User: The target is a cupin from Mycobacteriaceae.

Target sequence: MIDLAVMIASDVALEDWGPKPLATAGQPFERGVMLHDDPTAKLGVWECSPGAWESSKVGCGELMHFVSGHGWIIDADGRWEIRPGATRWFPDGWHGRWEVDVTVRKVFAIVTTPTA

Starting minibinder: NQEEEARRRLDEMVNELLEIVLDVREEVDPDDIDERRRELERRFPEFAEEHPFSDKKAEFILEDLIREAQDPLLDSLDEDELREVIRVILLSWI

The predicted pose of the binder on its target:
């Protein structure tokens, strides 16, 4: 029997994942829940309070869909505004930084880069 | 300032993990990938206890570290290259 749970991303309960120890501004604190986790993919809901930090993707890409909050993600190509509904794929090898001014919440899919 | 402190903390974490990875690379035959996993699993908790992140984040970092340590290209990296690999792993999760 397959139990297909319906999750409301804005309402799902999140576990404390702790402060971002490498924050470059503020004291951002993460919460999240892993809805699926296997060698090919990590899927879940994540939240982070205001602050700034650097971010990279190695060995994986990530699809992010924001349901609430506000901020910016900055990389070599410019600035991308985080707001409700914002959706972007961040490929393997991506590097940038986040600047969050209103607690952001996203649904995410981290997809492991296939080996050849 | 906070940005300078974050850089200092990142460098500290990178150097601590680099010592663990270098020790495992030196002590464990590169063909024995199972023993490399076990040695990293044995040594990583001491690093994780020194830093304020959750058990879930520690697990994510360790999984990435093990995957890199089982890649045969790891043994061809000099220390600066390996330091950069570790830095990118940390920036993926913290």
């Amino acid at each position: 029997m397959i139990d297909l749970a319906v999750m409301i991303a804005s309402d799902v309960a999140l576990e404390d994942w702790g402060p971002k120890p490498l924050a470059t501004a503020g004291q951002p604190f993460e919460r999240g829940v892993m809805l699926h986790d296997d060698p090919t993919a990590k899927l879940g809901v994540w939240e982070c309070s205001p602050g700034a930090w650097e971010s990279s993707k190695v060995g994986c890409g990530e699809l992010m869909h924001f349901v609430s909050g506000h901020g910016w993600i900055i990389d070599a190509d410019g600035r991308w505004e985080i707001r409700p509904g914002a959706t972007r794929w961040f490929p393997d090898g991506w590097h940038g930084r986040w600047e969050v001014d209103v607690t952001v919440r996203k649904v995410f899919a981290i997809v492991t880069t296939p080996t050849a | 300032n906070q940005e300078e402190e974050a850089r200092r903390r990142l460098d500290e974490m990178v150097n601590e993990l680099l010592e663990i990875v270098l020790d495992v690379r030196e002590e464990v035959d590169p063909d024995d990938i199972d023993e490399r996993r076990r040695e990293l699993e044995r040594r990583f908790p001491e690093f994780a206890e020194e830093h304020p992140f959750s058990d879930k984040k520690a697990e994510f970092i360790l999984e990435d570290l093990i995957r890199e340590a089982q890649d045969p290209l790891l043994d061809s990296l000099d220390e600066d290259e390996l330091r950069e690999v570790i830095r990118v792993i940390l920036l993926s999760w913290i």

Advisor: All structures and outcomes here are computed, so every statement about binding is a prediction from a modelled interface, not a measurement.

User: What does the first step, Gln2Arg/Arg67Trp, do to the binder?

Advisor: Predicted affinity is about unchanged. In helix 1, Arg2 keeps glutamine's hydrogen bond to the target's Gly26 backbone and adds bonds to the Ala23 and Thr24 backbones. In helix 3, Trp67 rests on target Pro39, whereas arginine only grazed Gly59. Binder Ala6 loses target Thr24, and the starting design remains the parent sequence.

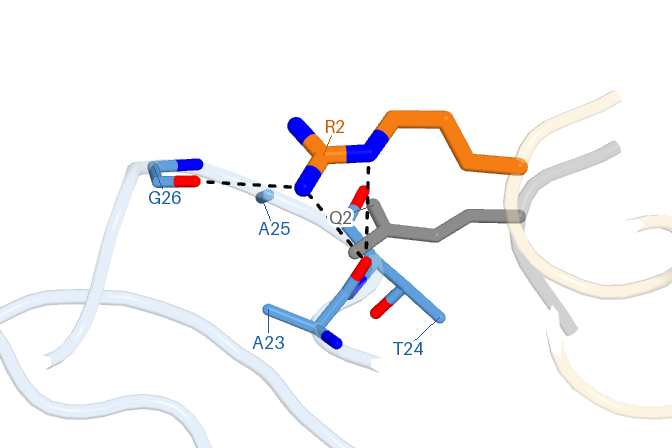
Gln2Arg beside target Ala23 to Gly26, with the old side chain gray, the new one orange and target residues blue. The close-ups each come from a single predicted structure, whose polar contacts are dashed; the description keeps to bonds found in a majority of the models.

User: What about Glu3Arg/Ile89Val?

Advisor: The calculation has no real preference. Arg3 trades glutamate's contact with target Thr24 for a salt bridge to target Glu54. In helix 5, the shorter Val89 loses isoleucine's faint touch on target Val58. Neither replacement is kept.

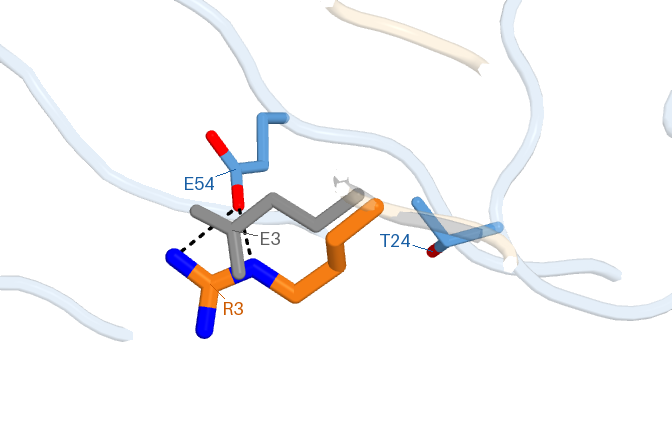
Glu3Arg with target Thr24 and Glu54.

User: And Gln2Arg alone?

Advisor: The modelled interaction is about as strong as before. Arginine adds a hydrogen bond to the target's Ala23 backbone, but binder Ala6, Pro52 and Ser54 lose nonpolar contacts, perhaps offsetting the gains. The parent sequence stays.

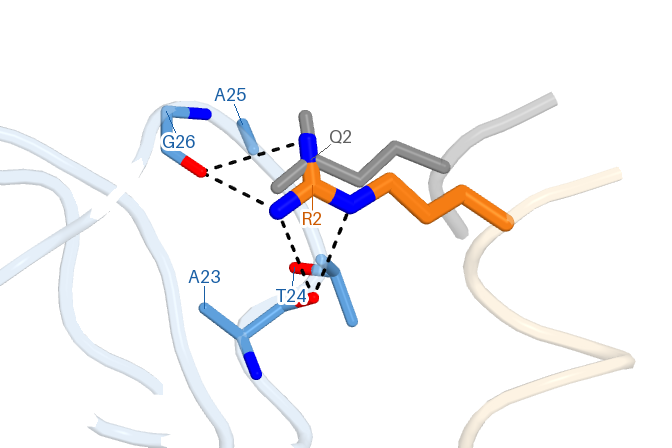
Gln2Arg with target Ala23, Thr24, Ala25 and Gly26.

User: Does Ala6Ile in helix 1 matter?

Advisor: Hardly, by the model, and it is dropped. Isoleucine meets the same target loop residues as alanine, Leu22 and Thr24. The binder shifts, gaining salt bridges along helix 3 while loosening contacts at Gln2 and Glu3.

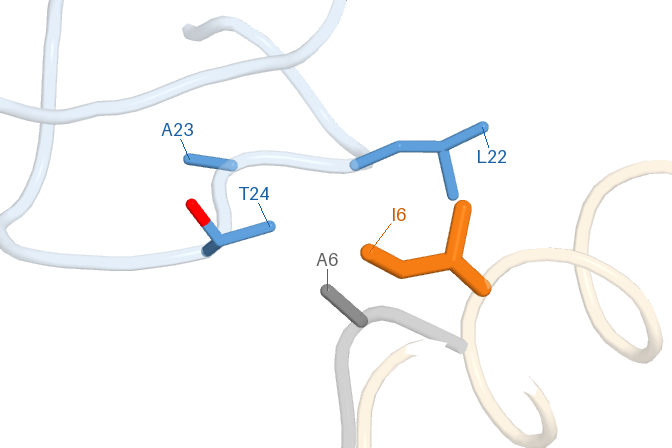
Ala6Ile with target Leu22, Ala23 and Thr24.

User: How does Leu10Val, a turn further along, fare?

Advisor: Predicted affinity holds level. Leucine lies against target Leu22, which the shorter valine scarcely reaches. The binder repositions and its Arg9 meets Leu22, possibly compensating. Leu10 is retained.

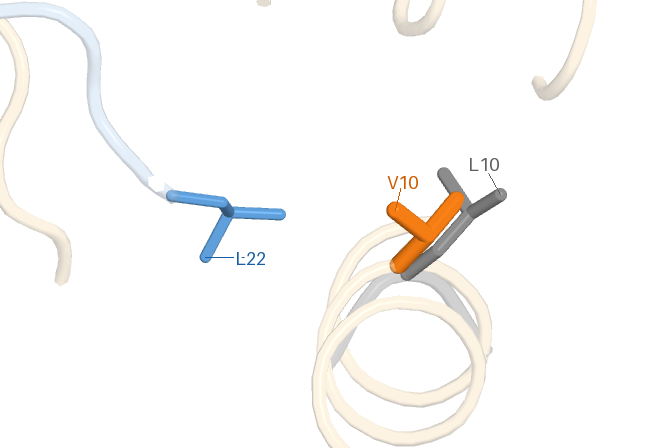
Leu10Val with target Leu22.

User: What happens with Glu3Val?

Advisor: The design is about as likely to bind, by the model. Valine keeps the contact with target Thr24 without the negative charge. In a shifted pose, binder Arg7 pairs with target Glu54, but Gln2 loses its bond to target Gly26. This is not carried forward.

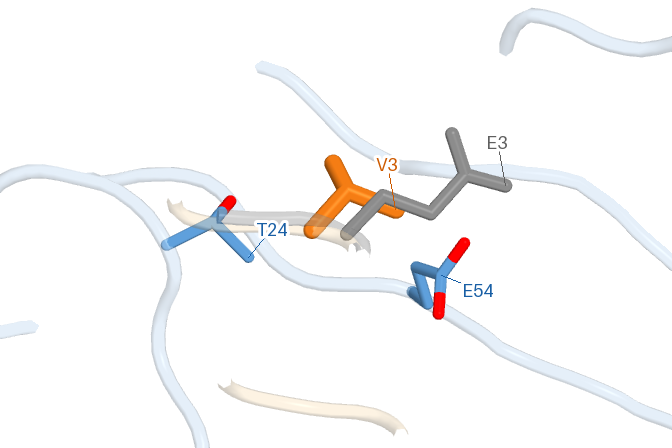
Glu3Val with target Thr24 and Glu54.

User: And Met13Leu/Leu91Ser?

Advisor: The calculation rates it level with the parent sequence, which stays. In helix 1, methionine covers target Pro21 and Leu22, while leucine only brushes Leu22. In helix 5, Leu91 touches target Glu54 and makes a backbone hydrogen bond with Ser56; serine instead sits by Val58 as the binder moves. The old contacts seem dispensable in this pose.

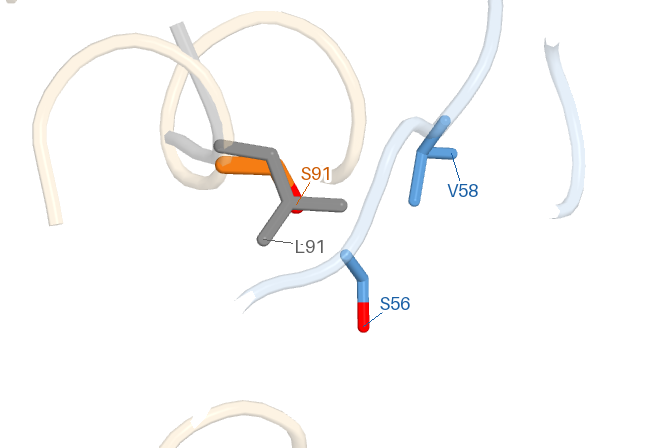
Leu91Ser with target Ser56 and Val58.

User: What does Gln2Arg/Lys57Arg give?

Advisor: No appreciable change in predicted affinity. Arg2 again adds the bond to target Ala23. In helix 3, Arg57 keeps lysine's salt bridge to target Glu30, adds hydrogen bonds to the Trp17 and Pro19 backbones and touches Pro21, but remains near the positive Lys20. The extra bonds bring no net benefit, and the pair is set aside.

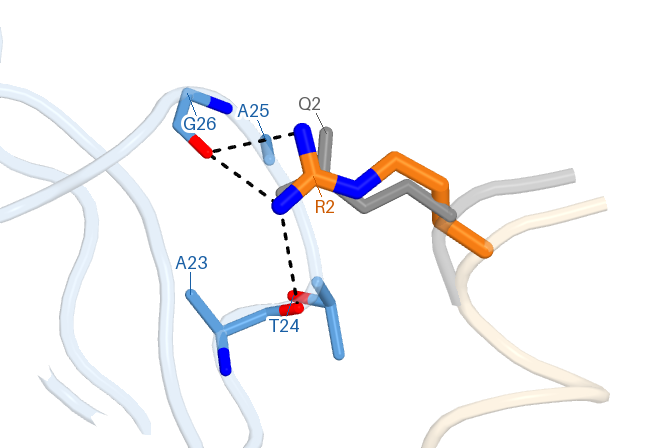
Gln2Arg next to target Ala23 through Gly26.

User: How about Gln2Leu/Lys56Ile?

Advisor: The modelled interaction stays much the same. Leu2 still lies on target Thr24 and Ala25, but its side chain cannot hydrogen-bond to Gly26. In helix 3, Ile56 nestles against target Trp17 and Met34, where lysine only skimmed Trp17. Loss and gain may cancel, and neither replacement stays.

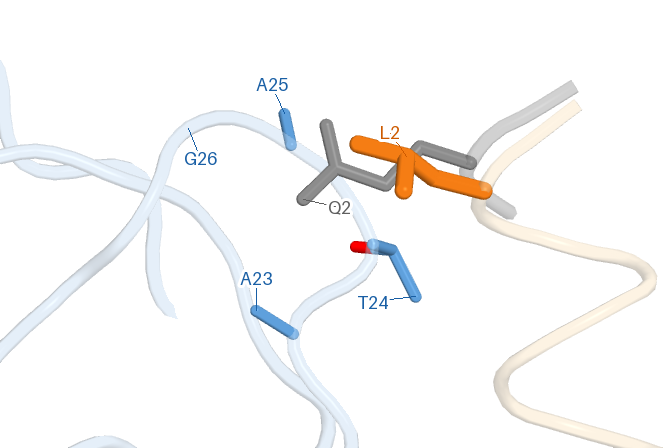
Gln2Leu with target Ala23, Thr24, Ala25 and Gly26.

User: What comes of Leu91Met/Trp93Phe, both in helix 5?

Advisor: It is neither favored nor disfavored by the calculation. Met91 touches target Ser56 but loses leucine's backbone bond there and its Glu54 contact. The smaller ring at 93 meets target Lys42 instead of Ile110 as the pose changes. The parent sequence is kept.

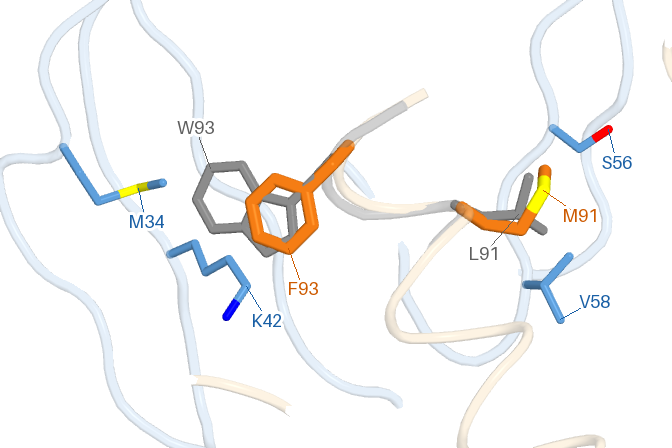
Leu91Met/Trp93Phe with target Met34, Lys42, Ser56 and Val58.

User: And Met13Arg/Leu91Phe?

Advisor: Predicted affinity is roughly equal, so the pair is not adopted. Arg13 gives up methionine's hold on target Pro21 and Leu22 and finds no steady partner. Phe91 leaves target Glu54 and Ser56 for Val58, and the binder shifts. Methionine at 13 appears inessential.

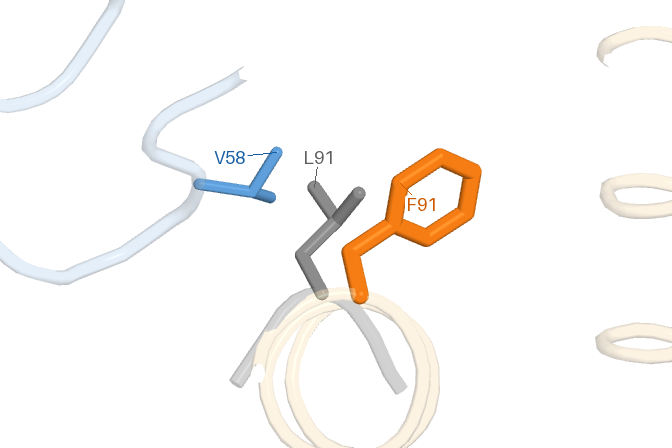
Leu91Phe with target Val58.

User: What about Ser92Thr/Ile94Leu at the C-terminus?

Advisor: The modelled interaction gets much stronger, and this becomes the parent sequence. Thr92 keeps serine's hydrogen bond to the target's Ser56 backbone and adds one to the Val58 backbone. Leu94, like isoleucine, bonds through its backbone to target Lys20 and lies against Pro21 and Leu22. Threonine's branch may steady its hydroxyl, and leucine may fit the loop more snugly, but their contributions cannot be separated.

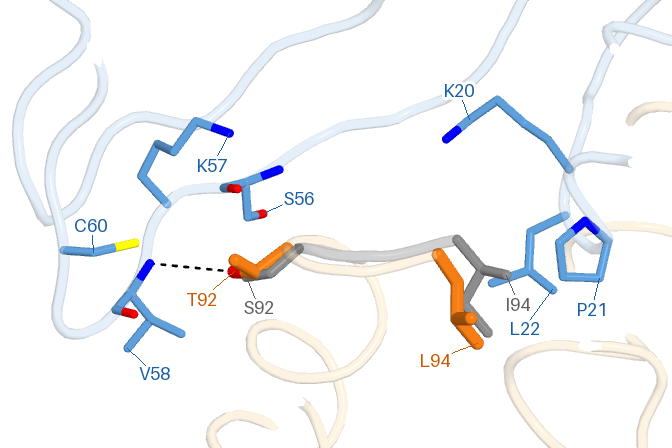
Ser92Thr/Ile94Leu with target Lys20, Pro21, Leu22, Ser56 and Val58.

User: What does Gln2Arg do in this background?

Advisor: Predicted affinity barely moves. Gln2 now bonds to both the Ala23 and Gly26 backbones of the target, so arginine merely reproduces its contacts, while binder Trp93 loses target Lys42. Glutamine stays.

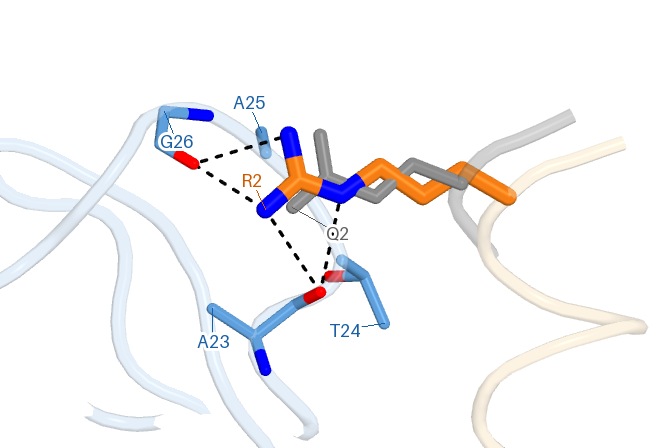
Gln2Arg alongside target Ala23 to Gly26.

User: And Val88Ala in helix 5?

Advisor: Predicted affinity increases, and Ala88 joins the parent sequence. Both side chains touch target Val58, so the contacts do not explain the gain. Alanine may let the helix sit more comfortably against that loop, and it generally suits helices better than valine does.

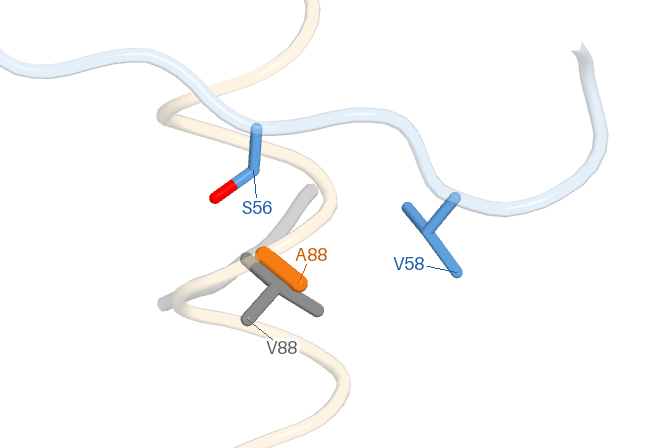
Val88Ala with target Ser56 and Val58.

User: How does Glu3Ala/Leu91Val turn out?

Advisor: It is favored by the calculation and becomes the parent sequence. Ala3 only brushes target Thr24, which glutamate lay against, and Glu54. Val91 gives up leucine's contacts with target Glu54 to Ser56, including the backbone bond, and settles on Val58. Removing an acid near Glu54 could help, though Glu3Val alone made no difference. A compact nonpolar side chain may suit Val58, but neither replacement is tested alone.

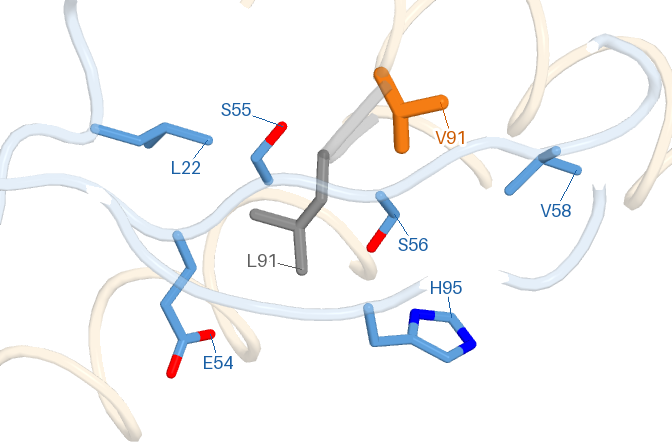
Leu91Val with target Glu54, Ser55, Ser56 and Val58.

User: What about Glu63Lys/Arg67Trp in helix 3?

Advisor: The design is no more or less likely to bind, by the model. Glu63 has no steady partner, whereas Lys63 forms a salt bridge with target Asp37. Trp67 spreads over target Asp37, Asp38 and Pro39, but loses arginine's own bridge to Asp37 and its bond to the Asp38 backbone, along with a like-charge approach to Lys42. The salt bridge effectively changes hands, and the pair is not kept.

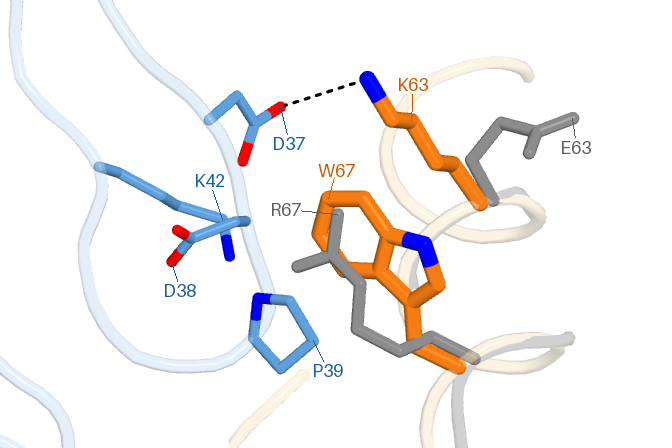
Glu63Lys/Arg67Trp with target Asp37, Asp38, Pro39 and Lys42.

User: Which design is best overall?

Advisor: The one carrying Glu3Ala/Val88Ala/Leu91Val/Ser92Thr/Ile94Leu. Its predicted affinity is far higher than the starting design's, and its interface is modelled with confidence.

Final sequence: NQAEEARRRLDEMVNELLEIVLDVREEVDPDDIDERRRELERRFPEFAEEHPFSDKKAEFILEDLIREAQDPLLDSLDEDELREVIRAILVTWL

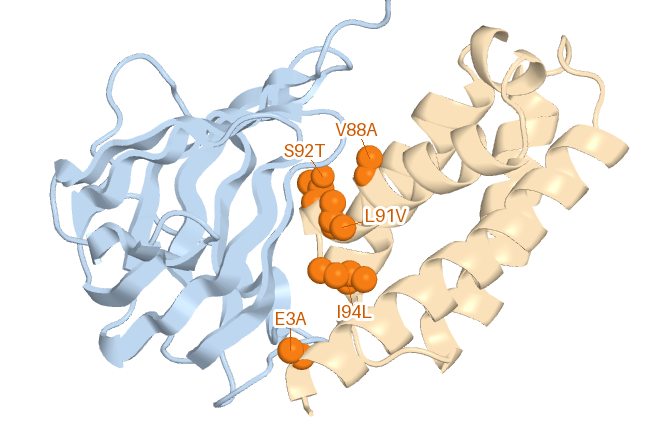
The final complex, with the target pale blue, the binder pale orange and side chains that differ from the start as orange spheres.

User: What does this target want from a binder?

Advisor: The predictions favor a closely fitted C-terminal end: small nonpolar Ala88 and Val91 against target Val58, aromatic Trp93 against target Trp17, Met34 and Lys42, and Leu94 on target Pro21 and Leu22. Thr92 arrives with Leu94 in the largest gain, although its hydrogen bonds are not among the final model's steady contacts.

Binder Ala6, Arg9, Leu10 and Phe53 also cover the Pro21 and Leu22 loop, and Phe60 lies on target Trp17, so these patches appear to suit hydrocarbon surfaces. Complementary charges surround them: binder Arg7, Lys56, Lys57, Asp64 and Arg67 pair with target Glu54, Glu15, Glu30, Lys42 and Asp37, respectively.

The calculation suggests avoiding extra bulk at binder position 88, and perhaps at 91. No step is clearly disfavored, so other cautions concern wasted effort: arginine at 2, isoleucine at 6, and the combinations that add hydrogen bonds or nonpolar contacts along helix 3 all leave predicted affinity about where it was.